# Variants of a minibinder against MMP1509

The target was UPF0212 protein MMP1509 from Methanococcus maripaludis.

Target sequence: MGNYHVTLQASYIAKNVEDVEDAIGVAISQIGKLLNKGSLDYVDIDVGLTICPKCGEPIDCVLVVAKTAIVGILLSMKVFNAESPEHAVRIAKSSIGRALKDIPLEDVDVVEI

Starting binder: DEEIIKKVKRMHKKYLSAPDPAPGTFEMIHELKYYYEMLKDSKELKKLILKFIEDLEKKWKNN

Predicted complex (target, then binder):
């Protein structure tokens, strides 16, 4: 038995957004609402990072084309009394996936705490 | 120009046929940003990327 910090990644598609900042705000707000409705308001929500094509520096994982955006999102939570890191990931995916039904989830990181 | 369009069409087919969960979505976003910046004035590329995003949304909602 152990305690784990699990990070998952999700992708959110936002419509009728004007720019990167708007897309990020919409994505975080909508995911936060879904998580809160599922009693998962303790899940941390962050925008993911990708690499700037021009300079190679990390930038927000967001692409906006003609008011439609795809936003890379990181979701993290603590899982207590899991049998293994793999079990902690399954718990996090199950809990978050139930709240975010149409949003695919991929595990990114798991760290024992 | 034409080469970038072909690459985006290949990505479209690849990610729509991928099993769920959809692995490498952050990498997908990075690659699309790269092509979008390289061919920024192309209306054809904008339409392709929009179609790509819309098809992903439909795929995810049907799973």
């Amino acid at each position: 038995m152990g305690n784990y910090h699990v990070t998952l990644q999700a992708s959110y598609i936002a419509k009728n957004v004007e720019d990167v900042e708007d897309a990020i705000g919409v994505a975080i707000s909508q995911i936060g609402k879904l998580l809160n409705k599922g009693s998962l308001d303790y899940v941390d929500i962050d925008v993911g990072l990708t690499i700037c094509p021009k300079c190679g520096e990390p930038i927000d994982c967001v692409l906006v084309v003609a008011k439609t955006a795809i936003v890379g999102i990181l979701l993290s939570m603590k899982v207590f009394n899991a049998e293994s890191p793999e079990h902690a990931v399954r718990i996090a995916k199950s809990s978050i996936g139930r709240a975010l039904k149409d949003i695919p989830l991929e595990d990114v990181d798991v760290v024992e705490i | 120009d034409e080469e970038i369009i072909k690459k985006v069409k290949r990505m479209h087919k690849k990610y729509l046929s991928a099993p769920d969960p959809a692995p490498g979505t952050f990498e997908m976003i990075h690659e699309l940003k790269y092509y979008y910046e390289m061919l920024k004035d192309s209306k054809e590329l904008k339409k392709l990327i929009l179609k790509f995003i819309e098809d992903l949304e439909k795929k995810w909602k049907n799973n």

All structures and shifts in binding were computed, not measured.

## 1. p.Lys46Trp + p.Lys61His

In binder helix 3, Lys46 touched target Val65, and Lys61 touched target Asp102. There was reason to expect weaker binding from these changes. Trp46 also reached target Ala66 and His61 hydrogen-bonded to Asp102, but binder Leu50 lost its contacts with Val65 and Ala66. The bulky indole may have displaced this neighbour.

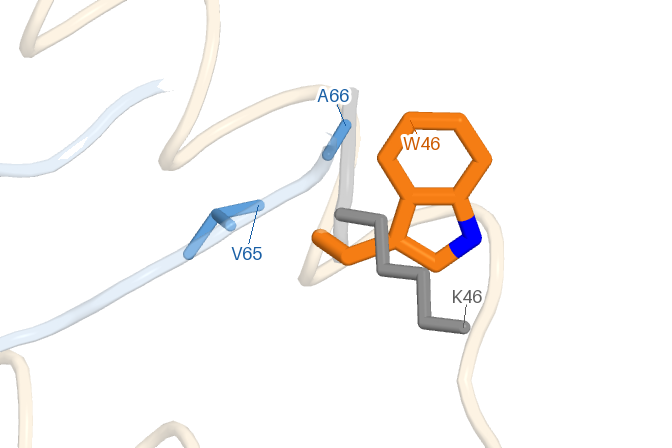
p.Lys46Trp beside target Val65 and Ala66, with the old side chain gray, the new one orange and target residues blue. Each close-up shows one of several predicted models, with close polar atoms joined by dashes; only those that persist from model to model count as bonds in the text.

## 2. p.Ala18Glu + p.His30Asn + p.Lys33Arg

Loop residue Ala18 had no stable contact. In helix 2, His30 hydrogen-bonded to the target's Ile51 backbone, while Lys33 bonded to its Val62 backbone and touched Thr50, Ile59 and Leu63. Predictions indicated that these changes would probably improve binding, and the variant became the current lead.

Asn30 and Arg33 kept those bonds and each added one to target Thr50, with Arg33 also reaching the Asp60 backbone. This richer polar network plausibly suited the exposed strand edges, although no change was tested alone.

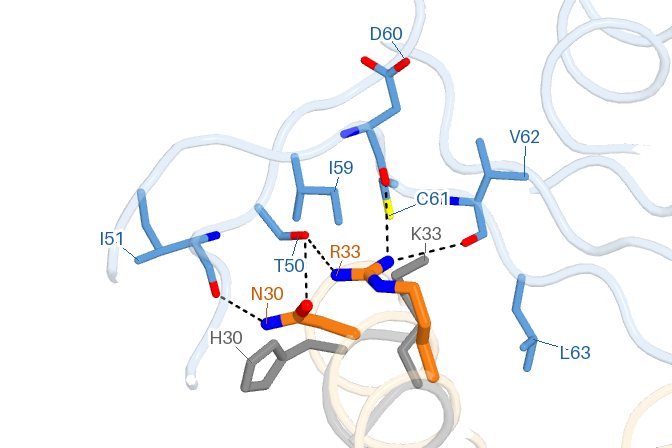
p.His30Asn + p.Lys33Arg with target Thr50, Ile51, Asp60 and Val62.

## 3. p.Tyr36Met + p.Leu50Ser + p.Glu57Asp

Tyr36 in helix 2 lay against target Leu63 and Val65. In helix 3, Leu50 touched Val65, and Glu57 met target Ile13 and formed a salt bridge with Lys15. With these changes introduced, predicted affinity held about steady, and the lead was retained.

Met36 lost Leu63 and Ser50 only grazed the target, while Asp57 preserved both contacts. A new salt bridge from binder Glu54 to target Lys15 may have offset the reduced packing.

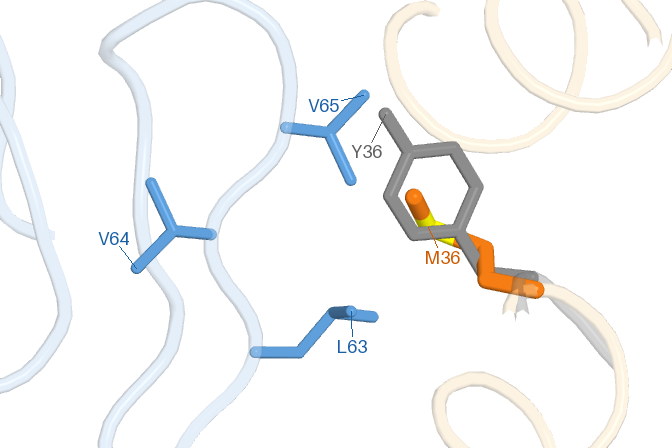
p.Tyr36Met beside target Leu63, Val64 and Val65.

## 4. p.Pro23Lys + p.Thr25Asn + p.Tyr36Lys

Loop residue Pro23 brushed target Glu106. In helix 2, Thr25 hydrogen-bonded to target Ser11, and Tyr36 covered target Leu63 and Val65. This variant's modelled binding was stronger than that of the current lead, which it replaced.

Lys23 remained peripheral, Asn25 added packing against Ser11, and Lys36 kept both contacts while bonding to the target's Val64 backbone. Binder Ala22 also settled against target Pro104, Leu105 and Glu106. Lysine's ability to pack with its chain and bond with its tip may have helped, as may the closer fit around residue 25.

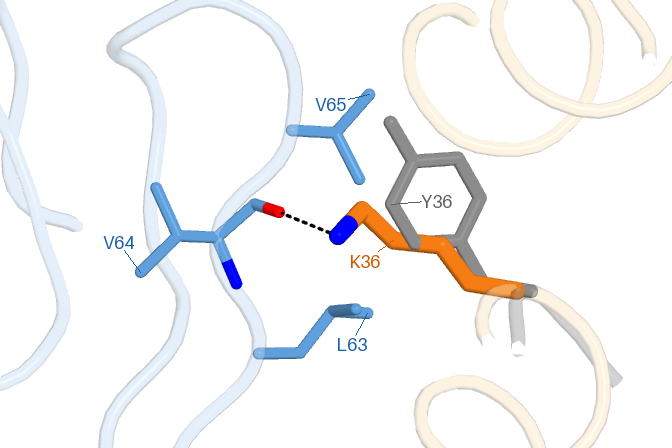
p.Tyr36Lys beside target Leu63, Val64 and Val65.

## 5. p.Pro21Leu + p.Phe26Val + p.Arg33His

Loop residue Pro21 touched target Pro104. In helix 2, Phe26 nestled among target Gln9, Gly48, Cys61, Gly72, Ile73 and Leu74, and Arg33 lay on target Ile59 and Leu63. The prediction: likely a far poorer binder than the current lead.

Leu21 kept Pro104 and His33 traded Leu63 for target Pro53, but Val26 reached only Gln9. Valine was probably too short to fill the space over the target's glycines.

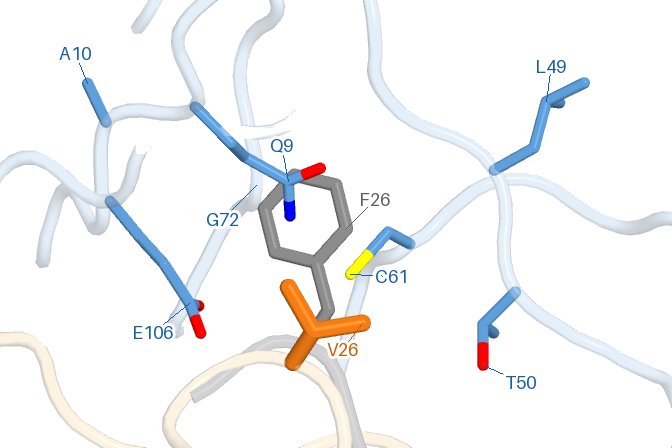
p.Phe26Val with target Gln9, Cys61 and Gly72.

## 6. p.Lys46Trp + p.Ile53Tyr + p.Glu57Trp

Along helix 3, Lys46 touched target Val65, Ile53 touched target Ile13 and Ile70, and Glu57 met Ile13 and paired with target Lys15. The variant's computed binding fell far below the current lead's. No reliable bound arrangement emerged, so contacts could not explain the result; three large rings may have overcrowded this face.

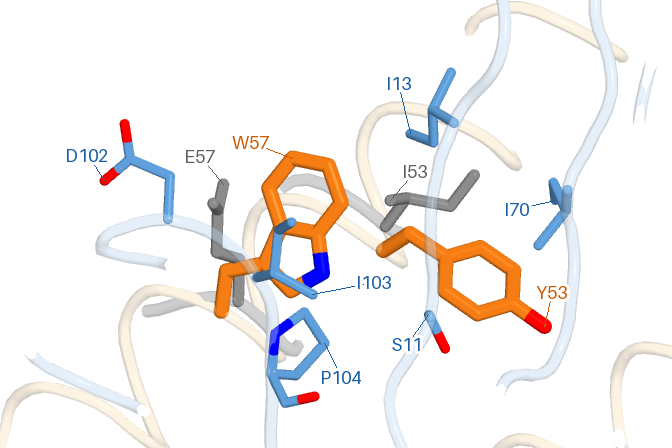
p.Ile53Tyr + p.Glu57Trp near target Ile13, Ile70 and Pro104, with the old binder overlaid on the new pose.

## 7. p.Asn30Asp + p.Lys36Tyr + p.Lys43Pro

Asn30 bonded to target Thr50 and the Ile51 backbone, and Lys36 to the target's Val64 backbone. Lys43 in helix 3 had no lasting contact. There was reason to expect neither stronger nor weaker binding, and the lead stood.

Asp30 kept Thr50 and Tyr36 covered target Leu63 and Val65, but both backbone bonds disappeared. Binder Arg33 regained bonds to target Thr50, Asp60 and Val62, possibly compensating.

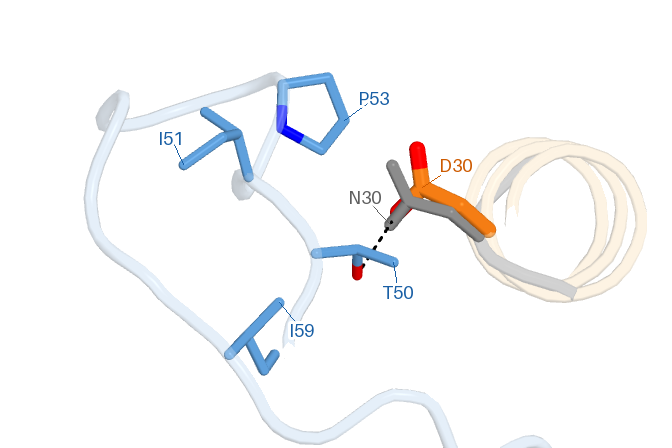
p.Asn30Asp beside target Thr50 and Ile51.

## 8. p.Lys43Glu + p.Trp60Phe

Lys43 lay outside the interface, whereas Trp60, late in helix 3, touched target Ser11, Ile13, Ile70 and Pro104. Modelling suggested that these changes would leave binding essentially untouched, and they were not kept. Phe60 lost only Ile70, so a smaller aromatic ring apparently sufficed.

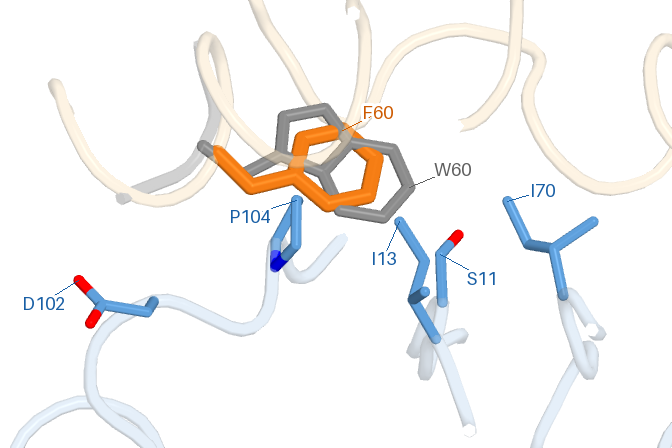
p.Trp60Phe with target Ser11, Ile13, Ile70 and Pro104.

## 9. p.Pro21Phe + p.Ala22Phe + p.Lys36Val

Pro21 and Ala22 rested on the target's Pro104–Glu106 stretch, and Lys36 on its Leu63–Val65 strand. With these changes introduced, predicted affinity fell. Phe21 made no stable contact, Phe22 lost Glu106, and Val36 retained only Leu63. The rings may have fitted the loop poorly, and valine probably lacked reach.

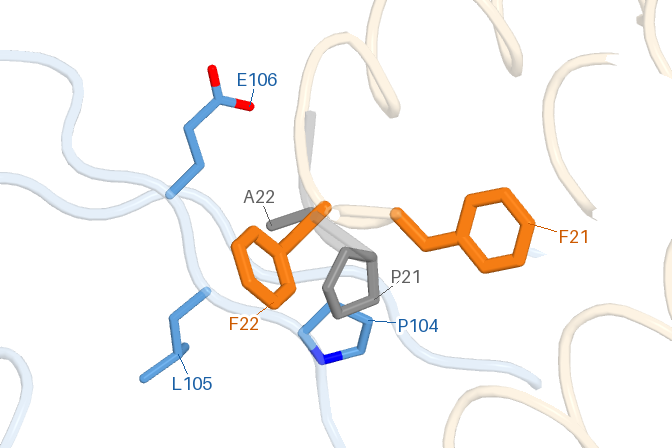
p.Pro21Phe + p.Ala22Phe beside target Pro104, Leu105 and Glu106.

## 10. p.Pro21Met + p.Leu50Thr + p.Trp60Leu

Pro21 touched target Pro104, Leu50 touched target Thr68, and Trp60 spanned target Ser11, Ile13, Ile70 and Pro104. This variant's modelled binding was far weaker than the current lead's. The binder could not be placed with confidence, leaving no contacts to interpret. Since phenylalanine had been tolerated at position 60, losing the ring was one possible cause.

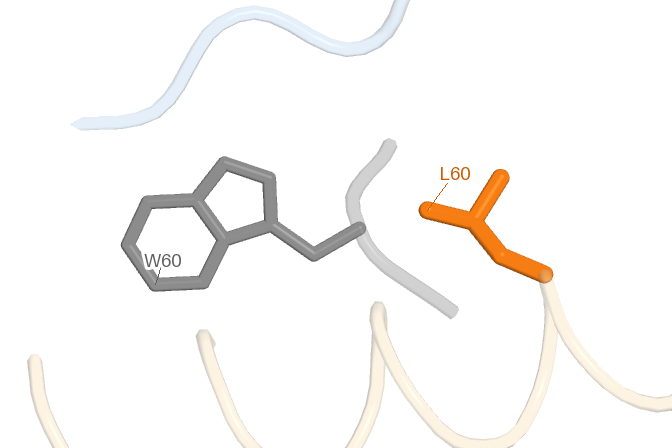
p.Trp60Leu with the old binder overlaid on the new pose and no target residue near enough to draw.

## 11. p.Ala22Gly + p.Asn63Gln

Ala22 contacted target Pro104, Leu105 and Glu106, while the binder's terminal Asn63 had no stable partner. The prediction: likely a slightly better binder, which became the current lead. Gly22 only skimmed those residues and Gln63 remained free, so contacts did not explain the gain. Glycine may have eased the loop's conformation.

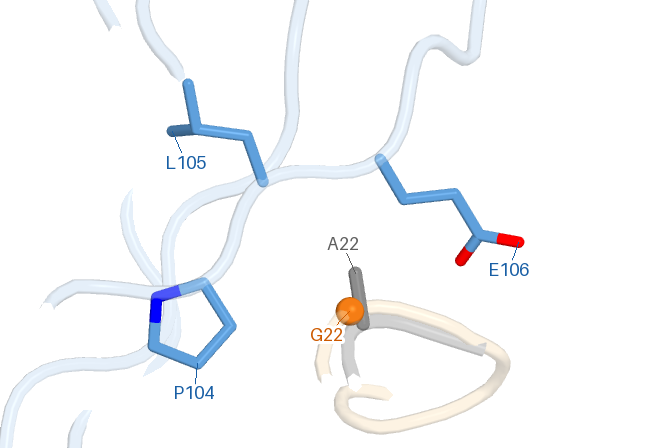
p.Ala22Gly beside target Pro104, Leu105 and Glu106.

## 12. p.Asn25His + p.Arg33Met + p.Lys40Pro

Asn25 bonded to target Ser11, Arg33 lay on target Ile59 and Leu63, and loop residue Lys40 had no lasting contact. In computed binding, the variant underperformed the current lead.

His25 and Met33 kept those contacts, adding target Pro104 and Thr50, respectively. However, binder Phe26, Ile29 and Lys36 each lost an interaction, suggesting that helix 2 had shifted.

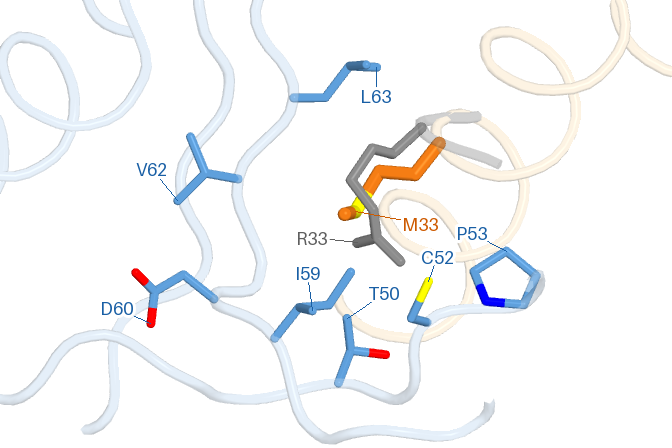
p.Arg33Met with target Thr50, Ile59 and Leu63.

## 13. p.Phe26His + p.Ile29Leu

Phe26 filled the pocket around target Gly48 and Gly72, and Ile29, one turn along, touched target Cys61, Val62 and Ile70. There was reason to expect weaker binding from this pair. His26 hydrogen-bonded to target Gln9 but lost the other pocket contacts, and Leu29 lost Val62. Polar bonding apparently could not replace hydrophobic burial.

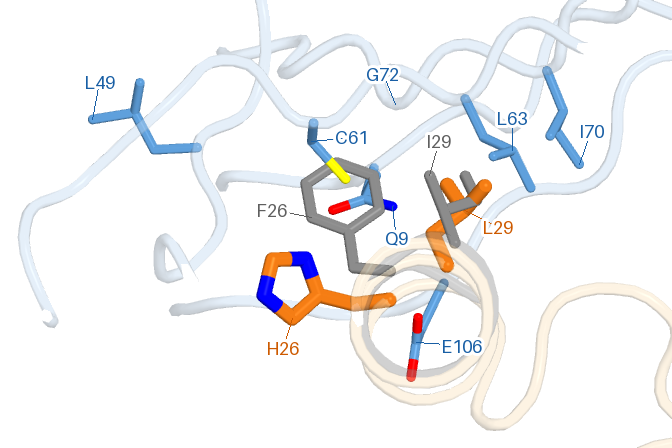
p.Phe26His + p.Ile29Leu with target Gln9, Cys61, Ile70 and Gly72.

## 14. p.Phe26Tyr + p.Ile29Met + p.Tyr34Phe

Phe26 and Ile29 met at target Cys61, while Tyr34 in helix 2 touched target Pro53. Predictions indicated that these changes would severely compromise binding.

Met29 added target Val71 and Phe34 kept Pro53. Tyr26 bonded to the target's Leu49 backbone but lost Gly48 and Gly72–Leu74, and binder Asn30 lost its bond to target Ile51. The added hydroxyl may have kept the ring from seating.

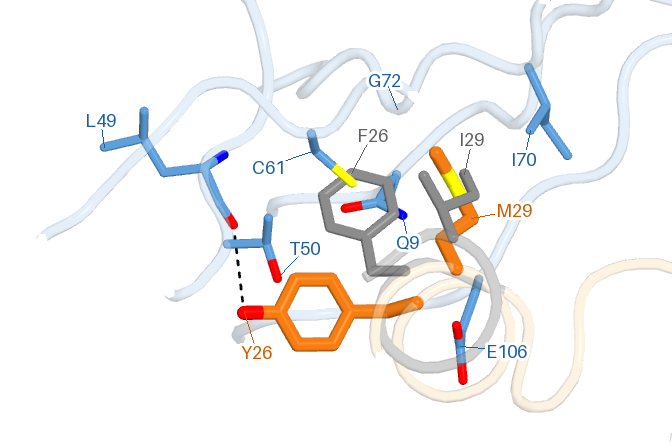
p.Phe26Tyr + p.Ile29Met with target Leu49, Cys61, Ile70 and Gly72.

## 15. p.Phe26Met + p.Asn30Tyr

Phe26 occupied its pocket, and Asn30 bonded to target Thr50 and Ile51. This variant's modelled binding was weaker than the current lead's. Met26 lay against target Gln9, Glu106 and Val108, while Tyr30 exchanged both bonds for packing around target Pro53. The vacated pocket and lost bonds probably outweighed the new contacts.

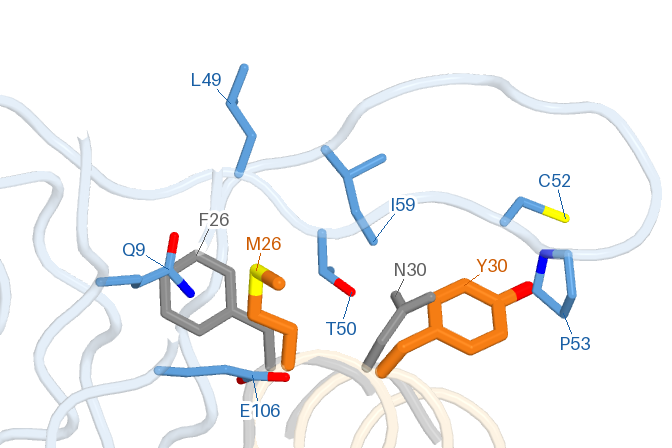
p.Phe26Met + p.Asn30Tyr with target Gln9, Thr50, Pro53 and Glu106.

## Final design and target preferences

The best design was variant 11, which also carried the changes of variants 2 and 4. It was predicted to bind far better than the starting binder.

Final binder: DEEIIKKVKRMHKKYLSEPDPGKGNFEMINELRYYKEMLKDSKELKKLILKFIEDLEKKWKNQ

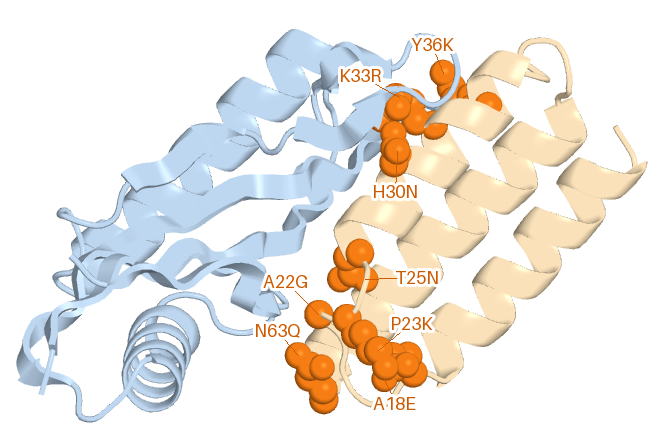
The final complex, with the target pale blue, the binder pale orange and side chains differing from the start as orange spheres.

The predictions favored phenylalanine at binder position 26, in the pocket around target Gly48, Cys61 and Gly72. Every variant replacing it fared worse, although each carried other changes. Binder Ile29, Leu32, Ile49 and Ile53 supplied aliphatic packing on the target's strands, and either tryptophan or phenylalanine served at 60.

Around this core, the predictions favored, in combination, hydrogen-bonding asparagines at 25 and 30 and long basic side chains at 33 and 36, though Asp30 and Tyr36 were tolerated together. Either acid at 57 paired with target Lys15, and a small residue suited 22. They disfavored variants that crowded positions 21, 22, 46, 53 or 57 with aromatic rings, removed the ring at 60, or traded pocket filling at 26 for hydrogen bonds.